Designing a minibinder against a bacterial HPr domain-containing protein

Target sequence: MNKINIKFNDVTDVSKFVHILSKYDADFNLYCGSYCVDAKSLLGIMTMDLRNSMWMTGNCEPNEASQIIRELGDVVAA

Starting binder sequence: SSKFEKKILKGIKLMIKEFRGNPELQLEFLKELYEELKEDGDKGDEDIKAIMELIKMAIEELEEEIEKNQ

Every structure here, and every gain, loss or tie in binding, is a computational estimate rather than a measurement.

1. The binder's Ile12 touches the target's Met46, while Leu54, on binder helix 3, rests against the target's Val11, Val14, Leu42 and Met46. Do I12F and L54K together loosen the predicted hold? Prediction: yes, greatly. No reliable pose emerges. Lysine probably brings a charge into a greasy patch, though the bulkier Phe12 could also contribute. The starting design remains the parent sequence.

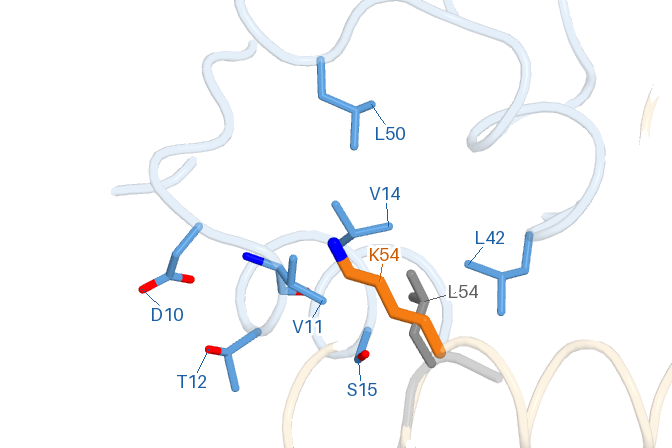
L54K overlaid on the earlier pose near target Val11, Val14 and Leu42, with the old side chain gray, the new one orange and target residues blue. Only one of the repeated predictions is pictured each time, with dashes for its possible hydrogen bonds; the text counts only contacts that most of the models share.

2. The binder's Ala50, also on helix 3, touches the target's Val11. With A50Y, would the modelled grip be firmer? Prediction: no, much weaker. Tyr50 reaches the target's Val11 and Arg51 and hydrogen-bonds to its Leu50 backbone. The pose shifts, and binder Glu5 and Asp47 form salt bridges with Arg51, but Leu54 leaves target Val14 and Leu42. The added contacts apparently cannot repay the disturbed hydrophobic packing.

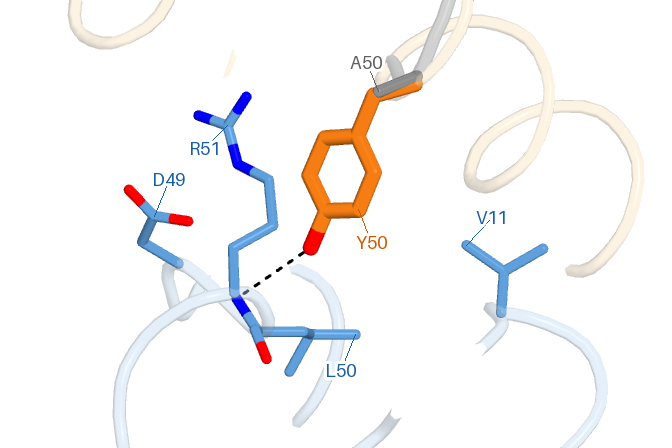
A50Y near target Val11, Leu50 and Arg51, with the old binder overlaid on the new pose.

3. Binder Glu53 only grazes target Ser15, whereas binder Glu61 hydrogen-bonds to target Ser41 and the Leu42 backbone and touches Leu43. Would the E53S, E61R variant be expected to bind less well than the parent sequence? Prediction: yes, far less well. Its placement is uncertain. Arginine cannot accept hydrogen bonds as glutamate does, which makes it the likelier cause, although the mutations are not separated.

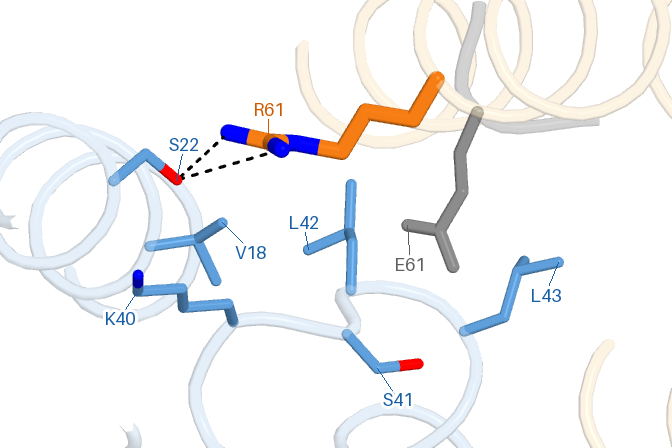
E61R beside target Ser41, Leu42 and Leu43.

4. Lys13, on binder helix 1, lies against target Thr47, and binder Ala50 against target Val11. Does combining K13I and A50V reduce the computed hold? Prediction: yes, it is plainly reduced. Ile13 meets target Met46 instead, and Val50 meets Thr12. Binder Ile12 loses Met46 and Leu54 loses Val14, suggesting that one or both branched side chains unsettle the fit.

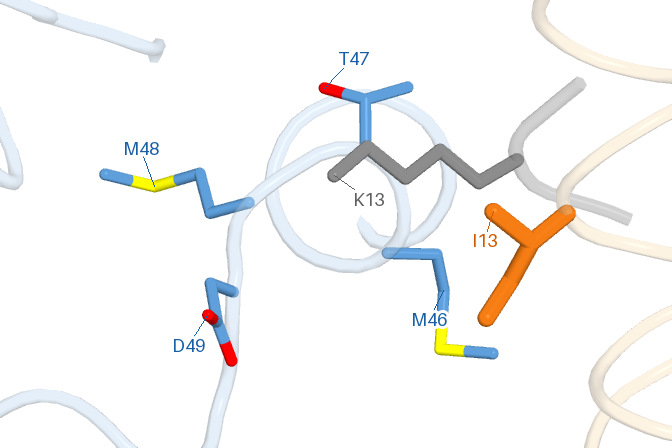
K13I near target Met46 and Thr47.

5. Binder Ala50 contacts target Val11, and Ala58, further along helix 3, contacts target Leu43. Would A50V with A58R give a firmer predicted hold? Prediction: no, a far weaker one. The model finds no dependable arrangement. Val50 still allowed a pose in step 4, so suspicion falls on a long, charged arginine facing leucine, without proving it responsible.

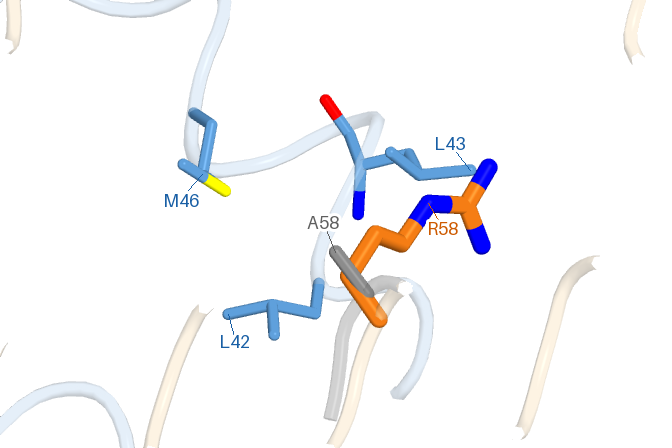
A58R overlaid on the earlier pose near target Leu42, Leu43 and Met46.

6. Phe19, on binder helix 1, has no lasting target contact, while binder Leu54 covers the patch around target Val14 and Leu42. Would the F19N, L54E variant be expected to bind less well? Prediction: yes, by a wide margin. The complex cannot be placed reliably. Together with step 1, this suggests that the patch disfavors either charge, though losing Phe19 might also destabilize the binder itself.

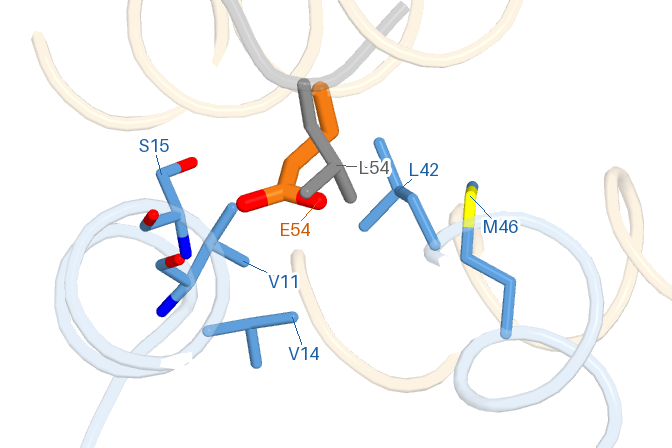
L54E overlaid on the earlier pose near target Val11, Val14, Leu42 and Met46.

7. Binder Lys13 touches target Thr47, and binder Glu53 brushes target Ser15. Do K13Y and E53Q weaken the modelled hold? Prediction: yes, severely. No trustworthy pose results. A rigid ring may fit worse than a flexible lysine, but these modest contacts do not explain so large a loss.

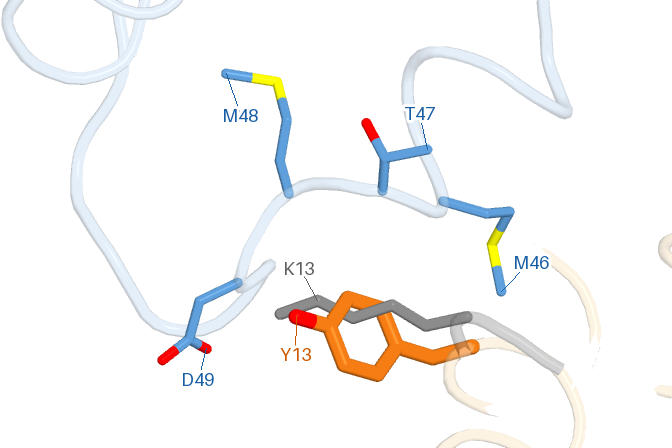
K13Y near target Met46, Thr47 and Met48.

8. Glu5, on binder helix 1, rests on target Val11, and binder Ala58 touches target Leu43. With E5Q and A58L, would the computed grip be firmer? Prediction: yes, much firmer. Gln5 keeps Val11, while Leu58 spans target Leu42, Leu43 and Met46. Binder Lys13 leaves Thr47 and hydrogen-bonds to the target backbone at Met46 and Met48. Leucine plausibly fills hydrophobic space that alanine left empty, though removing Glu5's charge may also help. Both mutations enter the parent sequence.

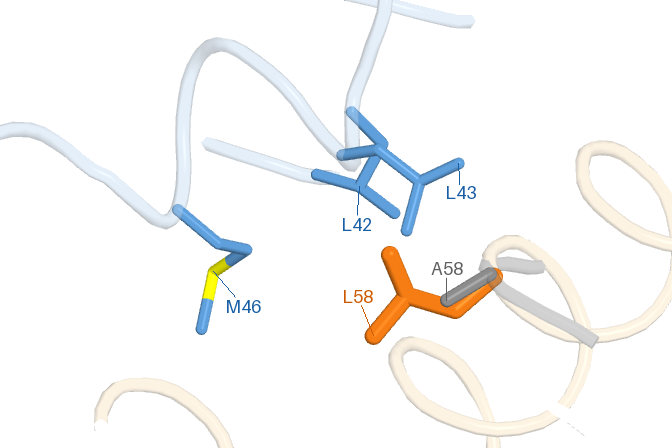
A58L beside target Leu42, Leu43 and Met46.

9. Binder Ala50 still sits against target Val11. Would the A50M variant be expected to bind less well than the new parent sequence? Prediction: yes, far less well. Its pose is unresolved. Methionine is hydrophobic and flexible, so the likely problem is simply too little room.

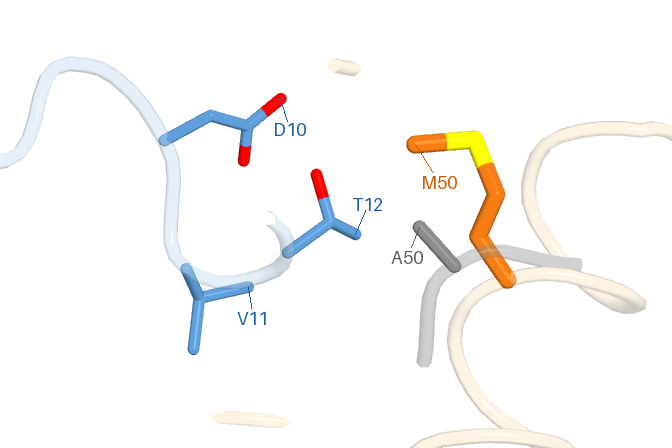
A50M near target Asp10, Val11 and Thr12.

10. Binder Glu61 now hydrogen-bonds to target Ser41 and the backbone of both Leu42 and Leu43, while nearby binder Glu65 just skims Leu43. Do E61A and E65K reduce the predicted hold? Prediction: yes, sharply. No convincing complex forms. Leu42 and Leu43 begin a target helix, where exposed backbone NH groups suit a carboxylate. Alanine probably forfeits that anchor, though the charge reversal at 65 may contribute.

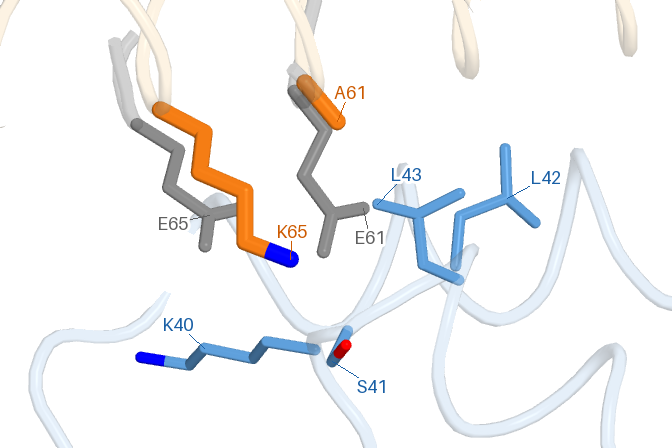
E61A and E65K near target Lys40, Ser41, Leu42 and Leu43.

11. Binder Leu54 contacts target Val11, Val14, Leu42 and Met46, and binder Glu61 bonds to the target around Ser41. Would L54F with E61I hold more firmly in the model? Prediction: no, far less firmly. The binder has no well-defined position. Phenylalanine may crowd the patch, and isoleucine cannot make glutamate's hydrogen bonds, so either could be responsible.

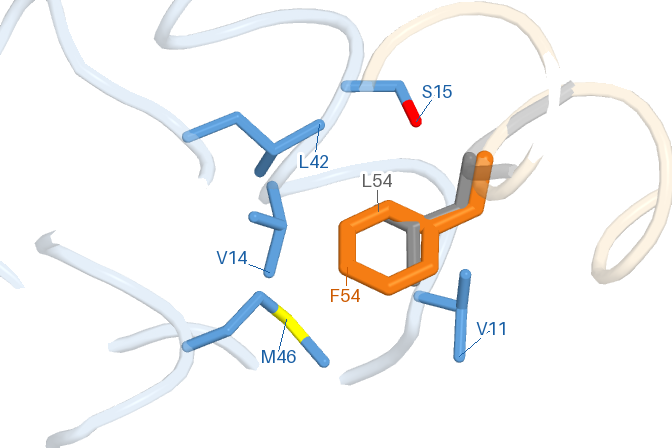
L54F overlaid on the earlier pose near target Val11, Val14, Leu42 and Met46.

12. Binder Ala50 presents only a methyl group to target Val11. Would the A50I variant be expected to bind less well? Prediction: yes, much less well. Ile50 touches target Thr12 instead, binder Gln5 loses Val11, and Leu58 loses Met46. As with the other larger residues here, extra bulk seems to prevent close seating.

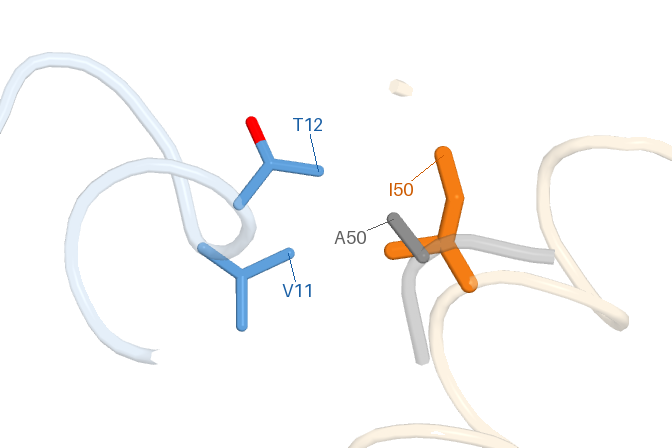
A50I beside target Val11 and Thr12.

13. Binder Glu53 makes only glancing contact with target Ser15. Does E53L reduce the computed hold? Prediction: yes, plainly. Leu53 is just as distant a neighbor of Ser15, and binder Ala50 loses target Val11. Leucine appears to gain no packing at this polar edge, but the contacts do not fully explain the decline.

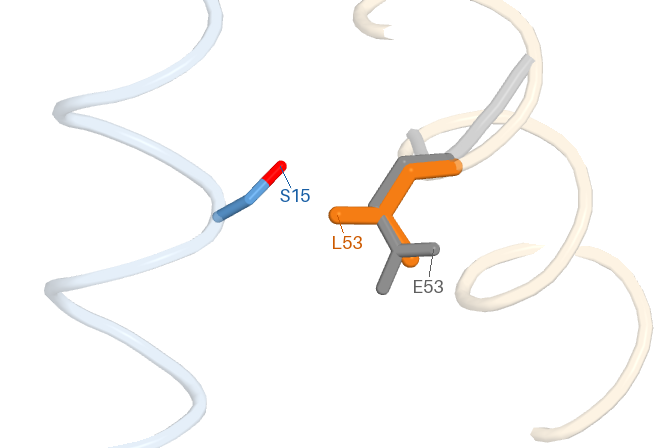
E53L near target Ser15.

14. Ser1, at the binder's N-terminus, has no persistent contact with the target. With S1F, would the modelled hold be firmer? Prediction: yes, plainly firmer. Phe1 lies against target Phe8, Asn9, Asp10, Val11 and Leu50, and forms a backbone-to-backbone hydrogen bond with Asn9. Binder Gln5 gains a hydrogen bond to the Val11 backbone and Leu9 reaches Met46, while Lys13 trades its backbone bonds for contact with Thr47. The ring probably fastens a loose end onto the target's loops. S1F joins the parent sequence.

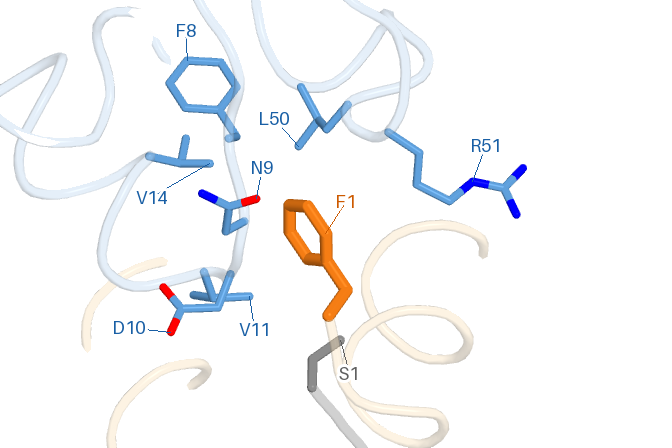
S1F near target Phe8, Asn9, Val11 and Leu50, with the old binder overlaid on the new pose.

15. Binder Phe1 covers the target from Phe8 to Val11, plus Leu50, and binder Leu54 occupies the patch around target Val14. Would the F1W, L54I variant be expected to bind less well? Prediction: no, about as well. Trp1 also reaches target Arg51 and hydrogen-bonds to the Phe8 and Asn9 backbone. Ile54 keeps leucine's partners and adds Ser15, while binder Gln5 loses its backbone bond to Val11. Conserved aromatic and aliphatic character probably explains the tie, though opposing effects could cancel. The parent sequence is unchanged.

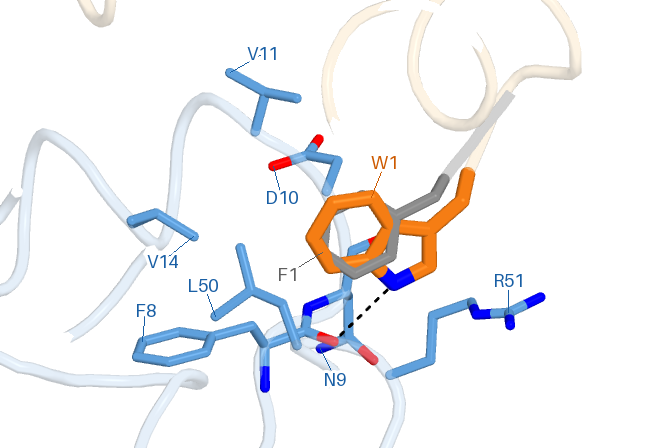
F1W near target Phe8, Asn9, Leu50 and Arg51.

16. On binder helix 1, Lys13 touches target Thr47, and Ile16 touches target Leu43 and Met46. Do K13R and I16L loosen the predicted hold? Prediction: no, it is essentially unaffected. Arg13 extends over target Thr47, Met48 and Asp49, while Leu16 keeps Met46 and exchanges Leu43 for Thr47. Both mutations retain the original chemistry, which likely accounts for the even result. Neither is carried forward.

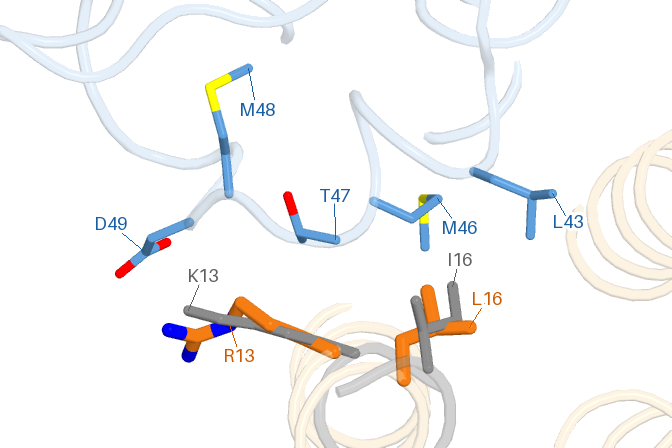
K13R and I16L near target Leu43, Met46, Thr47 and Asp49.

The best design overall comes from step 14 and carries S1F, E5Q and A58L. It is predicted to bind far better than the start, with a confidently modelled interface.

Final binder sequence: FSKFQKKILKGIKLMIKEFRGNPELQLEFLKELYEELKEDGDKGDEDIKAIMELIKMLIEELEEEIEKNQ

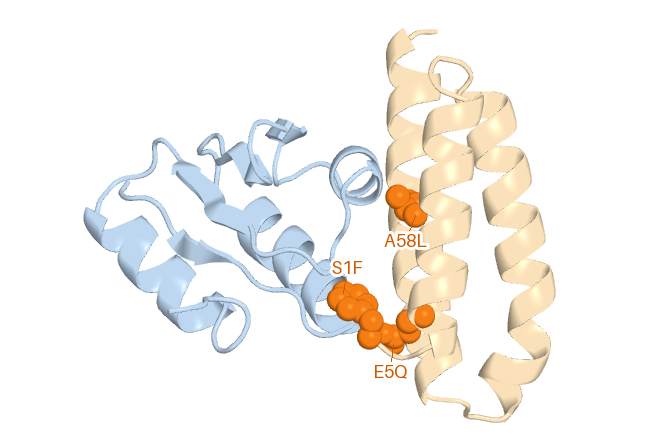
The final complex, with the target pale blue, the binder pale orange and side chains that differ from the start as orange spheres.

The predictions favor a binder that covers the target's hydrophobic surface at Val11, Val14, Leu42, Leu43 and Met46 with medium-sized aliphatic side chains. Binder Leu54 and Leu58 lie at the center, supported by Leu9, Ile12, Ile16, Met57 and Leu62, and isoleucine appears tolerable at 54. An aromatic residue at position 1 suits the target loops around Phe8 and Leu50, and Gln5 can bond to the Val11 backbone. Glu61 suits Ser41 and the helix start that follows it, while a long basic residue at 13 fits beside Thr47.

The clearest thing to avoid is enlarging Ala50, and leucine at 53 is also disfavored. The predictions further argue against charge at 54 or 58, an aromatic ring at 54, and replacing Glu61, although those lessons rest on paired mutations. Overall, they favor adding bulk only where the target has room, while preserving the close fit and hydrogen bonds around it.